Biochemist: One glutamate stands out on this target, at the end of a helix and next to a patch of hydrophobic side chains. The protein is a sigma factor-like helix-turn-helix DNA-binding protein from Metamycoplasmataceae, and the binder is an antibody Fv.

Target sequence: MKNKNTSLELREEYIKVFQKYSHVLTQNQYQIFHLYYIEDLSLSEIANILATTRANVHDTLTKARNNLKPFLFIE

Starting Fv: VH: QVQLVESGGGVVQPGGSLRLSCAASGFTFDWNGMHWVRQVPGKGLEWVAIIFSVSSITYYADSVQGRFTISRDNSKKTLFLRMNSLRAEDTAVYYCAKKEGSRSSLDYWGQGTLVTVSS VL: DIQMTQSPSTLSASVGDRVTITCRASQGNEDSLAWYQQKPGKAPKLLIYKASNLQSGVPSRFSGSGSGTEFTLTITSLQPEDFATYYCQQHSYIGTFGQGTKVEIK

In silico complex, binder last:
């Protein structure tokens, strides 16, 4: 089971690196990451908003995280 | 200090139009989605609309869909709600609100502006 | 749309009482539930976000719990300033509010 403090800390770090390094994301990755982390929407909500599937949202978000992962915790 | 200040409320006849404004300061305006929430005096809160910061995506409560338009002007740091075809049940205090950062909740609210729709 | 039902609608209590307010969602979803306090003539004030996280500056006598479709707000020693109306909000798809619970002095 994930530790609440660890999960919240990781979420905040992703938001921090997104603010600085979002240029490494495709437009679709940027949009989905922003809706999930900044707007704090669920995968299902994002899928409905963008007229796509939850699986596609999940896959795109995973790719976005992978593109940002090299920048986590460097500061 | 985050500040949200609503204006533009007033008395209007049924079928009329009104535009509310929400002046924002103390945060990066175009980073967050912005909300309108209303409250009939003496009654509960009713969410009205959101405009997301990405792709100008908007959503509305069923009760206002097709009549109200939420918009934002990022250069003026101002949120708007244009209300058309107003009805008596639209009489309420209208709040603008936002969530901060990674939180899922509306932690900043304006003072509200009263809209009265009466004959 | 998710419907949010609060109970009770009105609650009478004395200073020092333990008060519990319940919010039930019509559909289970993410734990993105918030609790707000509102006093007459004032904008709502956020108390709890994501079901159980206390907002900065909110006294520790407030707590939130629950997940899925059922959530609770608890005040463990009611103070005079806690007499107010409390709202839950599910921020899942559209920001739906419960109808409110008025906490009154007994």
């Amino acid at each position: 089971m994930k530790n609440k403090n660890t999960s919240l800390e990781l979420r905040e770090e992703y938001i921090k690196v997104f603010q600085k390094y979002s240029h490494v994301l495709t437009q679709n990755q940027y949009q989905i990451f922003h809706l999930y982390y900044i707007e704090d929407l669920s995968l299902s909500e994002i899928a409905n908003i963008l007229a796509t599937t939850r699986a596609n949202v999940h896959d795109t978000l995973t790719k976005a995280r992978n593109n940002l992962k090299p920048f986590l915790f460097i500061e | 200090q985050v500040q949200l200040v609503e204006s533009g409320g007033g008395v209007v006849q049924p079928g009329g139009s009104l535009r509310l404004s929400c002046a924002a300061s103390g945060f990066t305006f175009d980073w967050n989605g912005m909300h309108w929430v209303r409250q009939v005096p003496g009654k509960g809160l009713e969410w009205v609309a959101i405009i997301f910061s990405v792709s100008s995506i908007t959503y509305y409560a069923d009760s206002v869909q097709g009549r109200f338009t939420i918009s934002r002007d990022n250069s003026k740091k101002t949120l708007f709600l244009r209300m058309n075809s107003l009805r008596a049940e639209d009489t309420a205090v209208y709040y603008c609100a936002k969530k901060e950062g990674s939180r899922s909740s509306l932690d900043y609210w304006g003072q509200g502006t009263l809209v009265t729709v009466s004959s | 749309d998710i419907q949010m039902t609060q109970s009770p609608s009105t609650l009478s209590a004395s200073v020092g009482d333990r008060v519990t307010i319940t919010c039930r969602a019509s559909q289970g979803n993410e734990d993105s539930l918030a609790w707000y306090q509102q006093k007459p003539g004032k904008a709502p004030k956020l108390l709890i976000y994501k079901a159980s996280n206390l907002q900065s500056g909110v006294p520790s006598r407030f707590s939130g719990s629950g997940s899925g479709t059922e959530f609770t707000l608890t005040i463990t020693s009611l103070q005079p300033e806690d007499f107010a109306t409390y709202y839950c909000q599910q921020h899942s798809y559209i920001g739906t509010f419960g109808q409110g619970t008025k906490v009154e002095i007994k």

Structural biologist: That is Glu39. Nothing here is measured in a lab; the structures and the effect of every change are computed. Antibody residues are numbered sequentially along each chain and labelled VH or VL, and unlabelled residues are the target's.

At the start, VH Lys99 and the backbone of VH Gly33 hydrogen-bond to Glu39. VH Trp31 and VH Phe52 lie against the helices, while VH Ser104 and VL Lys50 meet Asp40 in the adjoining loop.

Biochemist: Does a mutant with VH Ser53Phe and VH Ser102Asn at least match the starting design?

Structural biologist: Yes, it is predicted to match it. In CDR-H2, VH Phe53 rests on His34, which the serine only grazes. In CDR-H3, VH Asn102 lies against Ile15 instead of Arg11. The new contacts bring no net gain, so the start remains the working design.

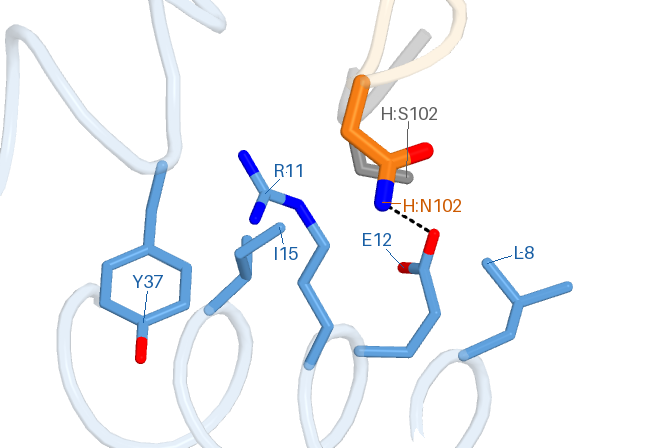
VH Ser102Asn near target Arg11 and Ile15, with the old side chain gray, the new one orange and target residues blue. These views use one predicted model apiece and draw its polar contacts as dashes; the text counts only contacts that most of the models share.

Biochemist: Imagine only VH Phe52Leu and VL Ser52Thr. How does affinity compare?

Structural biologist: Predicted affinity is lower, and the complex has no reliable arrangement. VH Phe52 normally spans Leu35, Glu39, Leu41 and Ile49, whereas VL Ser52 has no consistent contact. Leucine may be too small for that patch, though the changes aren't separated.

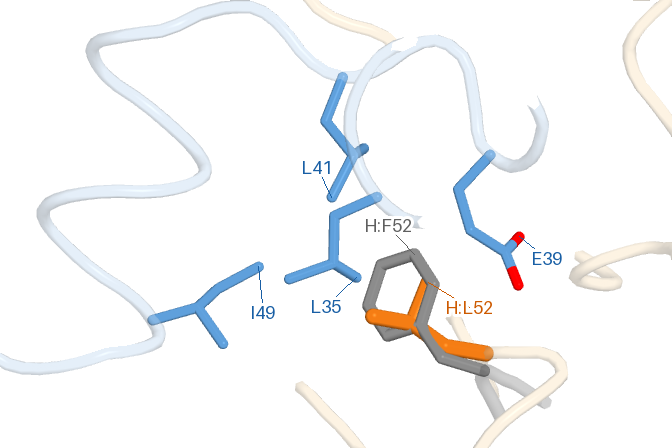
VH Phe52Leu with target Leu35, Glu39, Leu41 and Ile49.

Biochemist: Will VH Trp31Ile let the binder engage more strongly?

Structural biologist: No, less strongly in the prediction. This CDR-H1 tryptophan covers Phe18, Gln19, His34 and Ile38, and the isoleucine mutant cannot be placed with confidence. Hydrophobicity alone apparently doesn't replace a broad, flat ring.

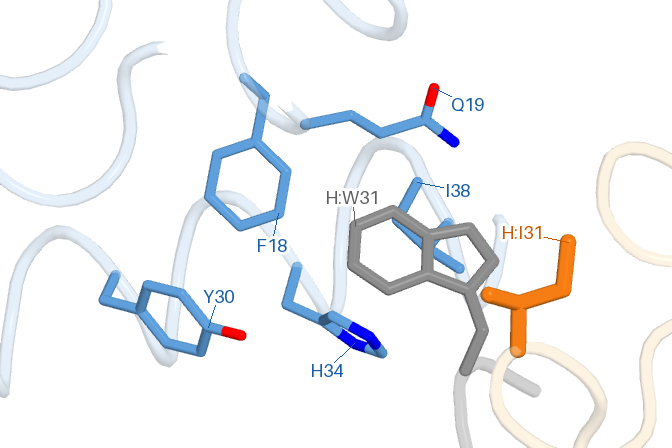
VH Trp31Ile with target Phe18, Gln19, His34 and Ile38.

Biochemist: Better, worse or a tie for VH Gly101Leu with VL Tyr93Met?

Structural biologist: A predicted tie. VH Leu101 reaches Ile15 and Ile38, where glycine offers almost nothing. In CDR-L3, VL Met93 trades the tyrosine's contact with Glu45 for Ile49. VH Ser53 gains a backbone hydrogen bond to Glu39 and VH Ser104 loses one to Asp40, so gains and losses may cancel.

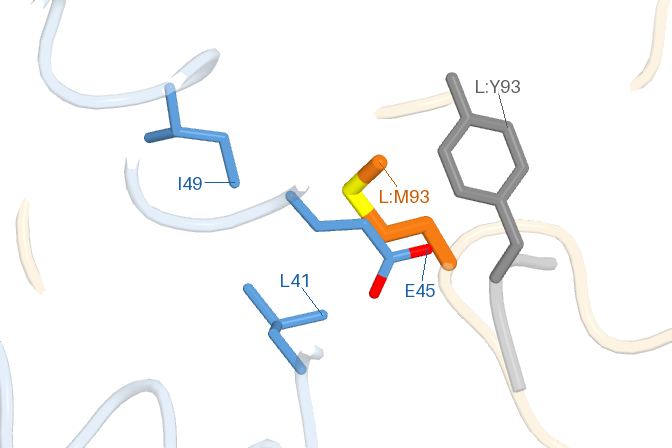
VL Tyr93Met near target Leu41, Glu45 and Ile49, with the old binder laid onto the new pose.

Biochemist: What is the outcome of VH Val54Arg with VH Lys99Tyr?

Structural biologist: A reduction in predicted binding, with no trustworthy pose. VH Val54 sits against Gln31 and His34, where arginine may be too long. Tyrosine at VH 99 removes a positive charge beside Glu39. Either could be responsible.

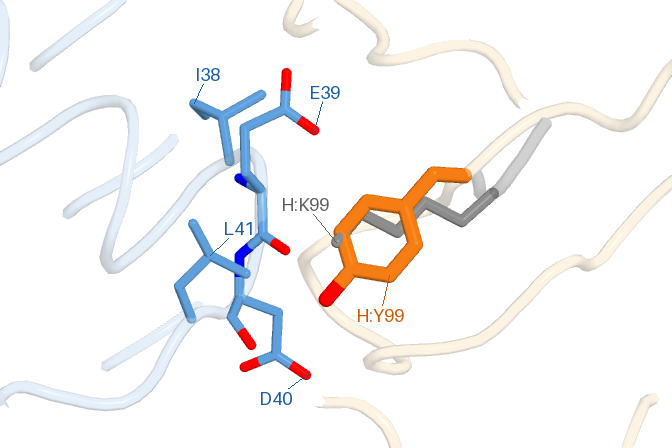
VH Lys99Tyr near target Ile38, Glu39 and Asp40, with the mutant laid onto the earlier design's pose.

Biochemist: Good or bad for binding: VH Ser53Ala with VL His91Ala?

Structural biologist: Neither, as modelled. VH Ala53 hydrogen-bonds to Glu39 through its backbone, which needs no hydroxyl. VL His91 only skims Glu39, Asp40, Leu41 and Glu45, and alanine loses touch. Both side chains seem dispensable here.

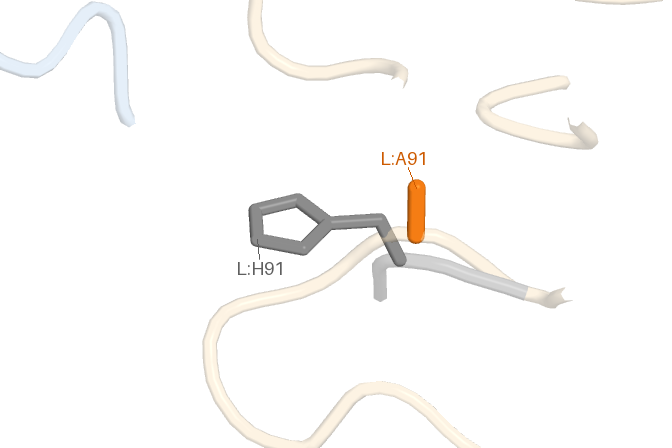
VL His91Ala, with the old binder laid onto the new pose and no target residue close enough to draw.

Biochemist: Does VH Phe52Tyr with VL Ser92Glu hold level with the working design?

Structural biologist: No, it is predicted to fall short, and its placement is uncertain. Tyrosine brings a hydroxyl to the phenylalanine's largely hydrophobic patch. Glutamate replaces a serine that brushes Leu41, adding negative charge near an acidic surface. Both are plausible liabilities.

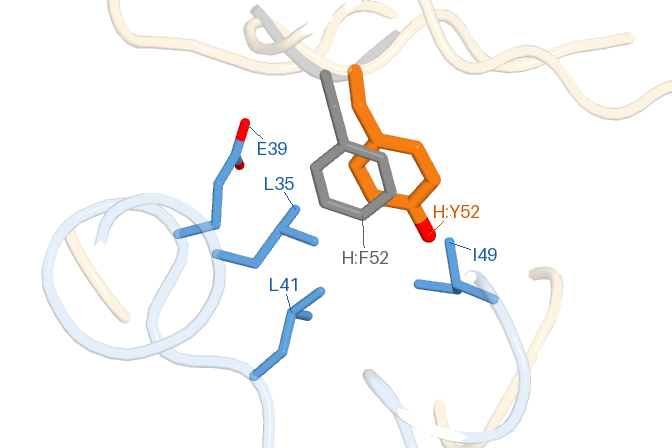
VH Phe52Tyr with target Leu35, Glu39, Leu41 and Ile49.

Biochemist: Suppose VL Ser92Met is the only difference. What happens to affinity?

Structural biologist: It is expected to drop, again without a dependable pose. The serine's faint contact with Leu41 doesn't explain that, but there may be little room for a longer side chain. That would also fit the glutamate mutant, so its loss can't be pinned on VH Tyr52.

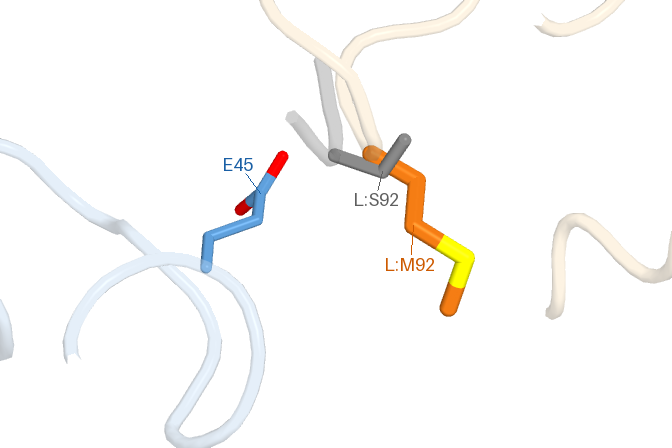
VL Ser92Met near target Glu45.

Biochemist: Do VL Lys50Ser and VL Tyr93His strengthen engagement?

Structural biologist: No, the modelled strength is about the same. Losing the CDR-L2 lysine removes a salt bridge to Asp40, but also a like charge near Arg11. VL His93 adds hydrogen bonds to Glu45, while VH Ser104 loses its backbone bond to Asp40. It looks like an even trade, and the starting design still stands.

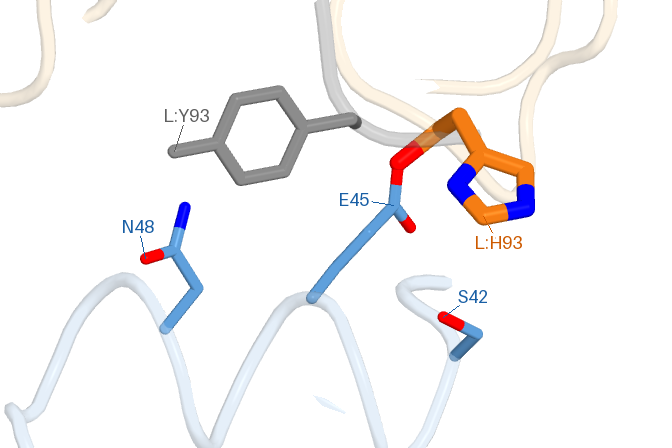
VL Tyr93His with target Ser42, Glu45 and Asn48.

Biochemist: How would you tag VH Gly101Ile with VH Ser102Gly?

Structural biologist: Far better, by prediction, and it becomes the working design. VH Ile101 packs against Ile38, which the glycine only grazes. VH Gly102 gives up the serine's contact with Arg11 and forms a backbone-to-backbone hydrogen bond with Ile38. VH Ser53 gains a backbone bond to Glu39, while VH Trp31 and VH Gly33 lose theirs to the target. Moving the glycine along may let CDR-H3 fit closer to the helix end, but the credit belongs to the pair.

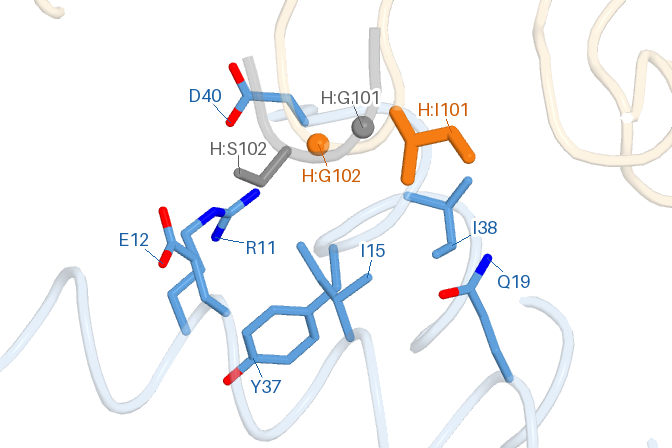
VH Gly101Ile and VH Ser102Gly with target Arg11, Ile15, Tyr37 and Ile38.

Biochemist: What does VH Gly33Thr do to binding?

Structural biologist: No meaningful shift is predicted. Threonine hydrogen-bonds to Glu39, which the glycine now hardly reaches, and VH Lys99 gains a bond to the Ile38 backbone. VH Ser53 loses its backbone bond to Glu39, so the glutamate may simply be swapping partners. The glycine stays.

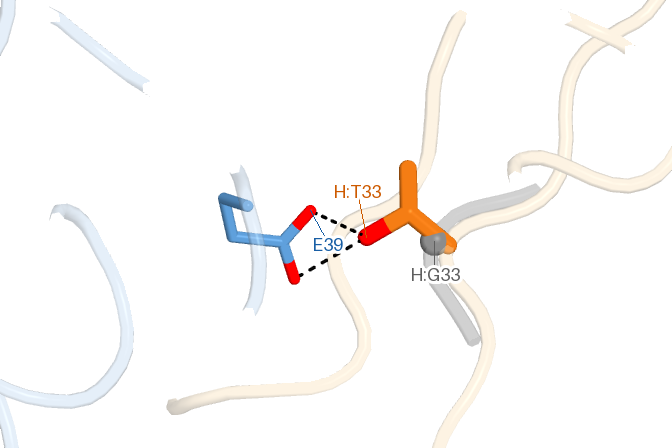
VH Gly33Thr beside target Glu39.

Biochemist: Is VH Gly102Asn good or bad?

Structural biologist: Bad for predicted binding. Asparagine keeps the backbone bond with Ile38, hydrogen-bonds to Arg11 and packs against Arg11 and Ile15, so the contacts don't explain the loss. Perhaps the loop prefers a shape that glycine adopts most easily, which would fit asparagine and serine looking alike earlier.

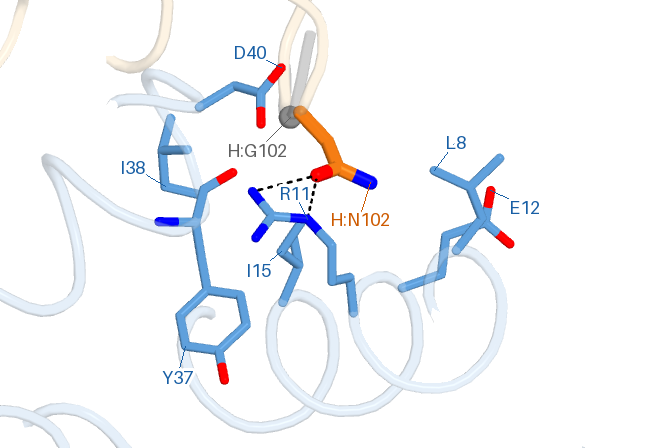
VH Gly102Asn with target Arg11, Ile15 and Ile38.

Biochemist: Does VH Glu100Ile with VL Tyr93His clear the bar of the working design?

Structural biologist: No, it comes out weaker in the prediction. Either residue at VH 100 scarcely meets Ile38. VL His93 makes a backbone bond to Glu45 but loses the tyrosine's packing on Glu45 and Ile49. That may matter, although histidine was tolerated in the earlier pairing, and VH Ile100 could be at fault.

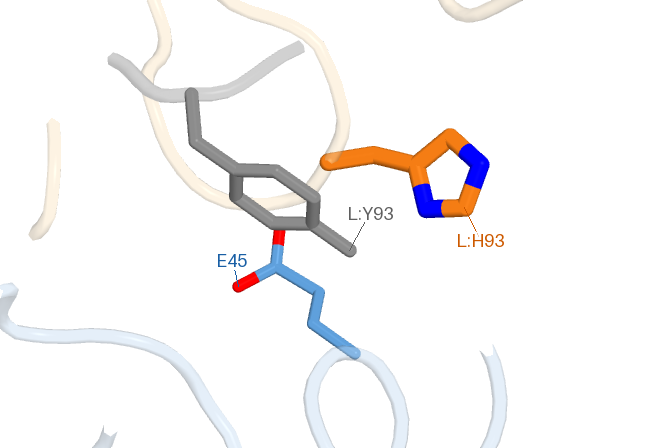
VL Tyr93His near target Glu45, with the old binder laid onto the new pose.

Biochemist: Picture the working design with VH Phe52Leu and VH Gly102Tyr. Where does affinity go?

Structural biologist: Far lower, as computed, with no convincing pose. The mutant shrinks the side chain over Leu35, Leu41 and Ile49 and puts a bulky ring where the backbone meets Ile38. Both positions have featured in earlier losses, so both may contribute.

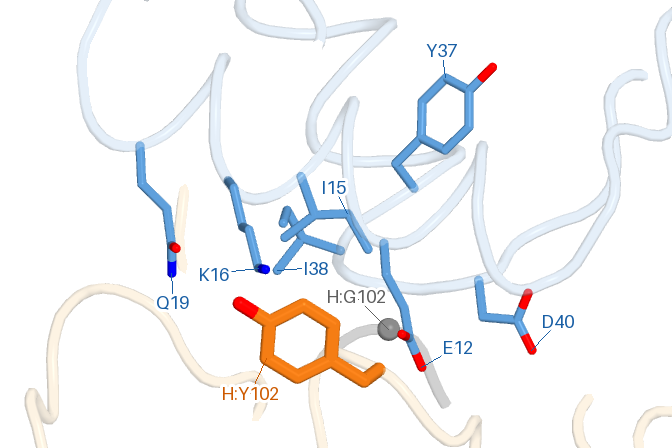
VH Gly102Tyr with target Ile15, Tyr37 and Ile38.

Biochemist: Will VH Lys99Arg give a stronger hold?

Structural biologist: Yes, a stronger one is predicted, and it joins the working design. By now the lysine has both a salt bridge and a hydrogen bond to the backbone of Glu39, and arginine keeps both. VH Gly33 regains its bond to Glu39 and VL Ser92 gains one to Glu45, while VH Ser53 lets go of Glu39 and VH Trp31 of Ile38. The guanidinium group may offer better geometry, though the contacts don't establish that.

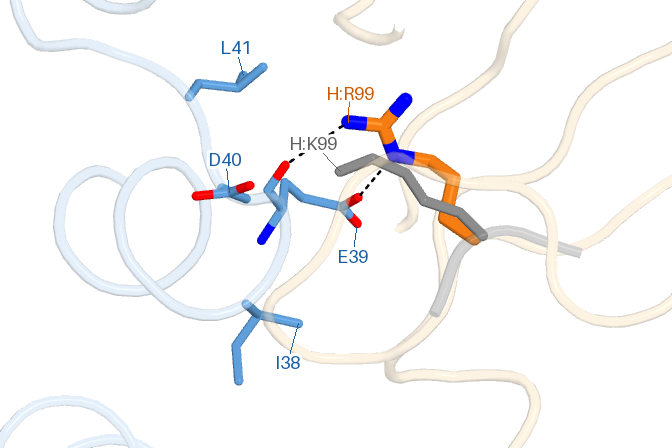
VH Lys99Arg with target Ile38, Glu39, Asp40 and Leu41.

Biochemist: And VH Arg103Trp: better, worse or tied?

Structural biologist: Worse, in the prediction. Both side chains only skirt Ile38, Glu39 and Asp40, and VH Gly102 even gains a backbone bond to Arg11. Direct contacts give no explanation, but a positive charge may help near those two acids.

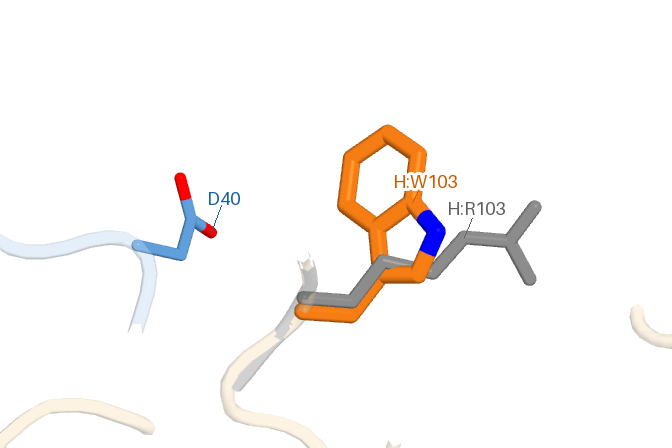
VH Arg103Trp near target Asp40.

Biochemist: What comes of VH Trp31Tyr with VH Gly33Arg?

Structural biologist: A large predicted reduction. VH Tyr31 keeps Gln19 but loses Phe18 and His34. VH Arg33 forms a salt bridge with Glu39 and bonds to its backbone, while VH Arg99 loses that same backbone bond. Lost ring coverage and competition between arginines are both possible causes.

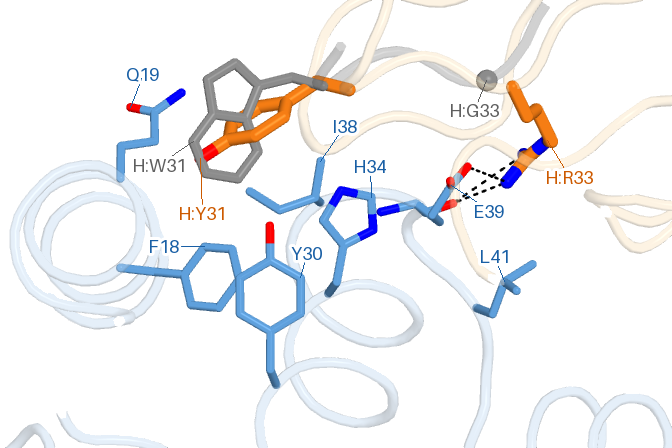
VH Trp31Tyr and VH Gly33Arg with target Phe18, Gln19, His34 and Glu39.

Biochemist: Good or bad: VH Ser55Gly with VH Ser56Asn?

Structural biologist: Good, as modelled, and both are kept. VH Gly55 loses the serine's hydrogen bond to Gln31, and VH 56 has no lasting contact either way. VH Trp31 recovers its packing on Ile38. The local contacts don't account for the gain; glycine and asparagine both suit turns and may help CDR-H2 settle.

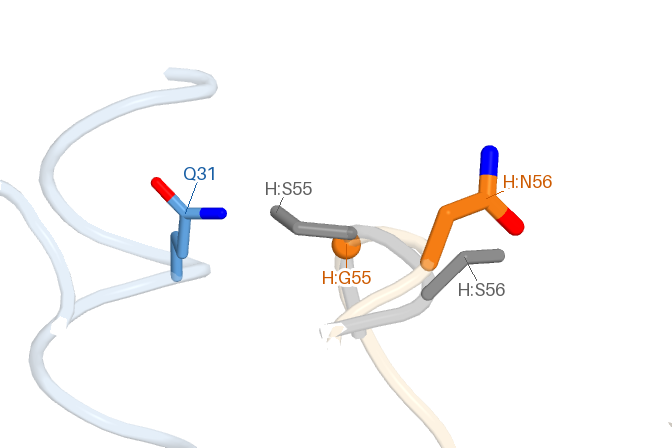
VH Ser55Gly and VH Ser56Asn near target Gln31.

Biochemist: Which design is best overall?

Structural biologist: That one, carrying VH Ser55Gly, Ser56Asn, Lys99Arg, Gly101Ile and Ser102Gly, with VL unchanged. It is predicted to bind far better than the start, though confidence in its interface is only moderate.

Final Fv: VH: QVQLVESGGGVVQPGGSLRLSCAASGFTFDWNGMHWVRQVPGKGLEWVAIIFSVGNITYYADSVQGRFTISRDNSKKTLFLRMNSLRAEDTAVYYCAKREIGRSSLDYWGQGTLVTVSS VL: DIQMTQSPSTLSASVGDRVTITCRASQGNEDSLAWYQQKPGKAPKLLIYKASNLQSGVPSRFSGSGSGTEFTLTITSLQPEDFATYYCQQHSYIGTFGQGTKVEIK

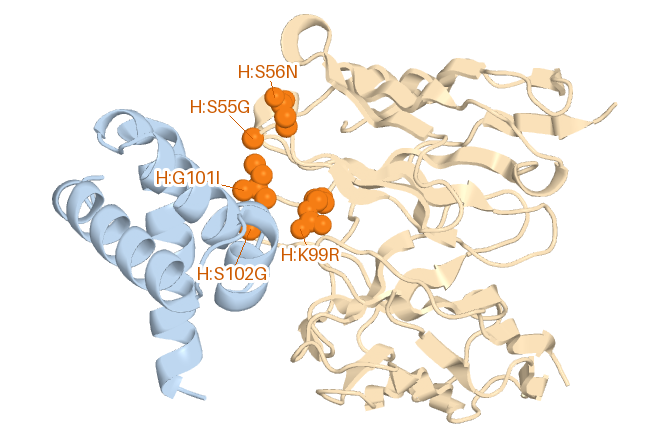
The whole final complex, with the target pale blue, the binder pale orange and side chains that differ from the start as orange spheres.

Biochemist: So what does this target want from a binder?

Structural biologist: The predictions favor broad aromatic cover of its helices: VH Trp31 over Phe18, Gln19, His34 and Ile38, and VH Phe52 over Leu35, Leu41 and Ile49, flanked by VH Val54, VH Ile57 and VH Tyr59. At the helix end, they favor VH Arg99 on Glu39, with VH Ile101 and VH Gly102 holding Ile38 by side chain and backbone. VH Arg103 is worth keeping, as is the glycine-asparagine pair in CDR-H2. Small VL Ser92 and aromatic VL Tyr93 serve the edge around Glu45.

They argue against a smaller side chain at VH 31, replacing glycine at VH 102 or lengthening VL 92. Swapping VH Phe52 or adding a second arginine at VH 33 also looks risky, though those changes appear only in pairs. Extra hydrogen bonds alone are no guide to predicted affinity here.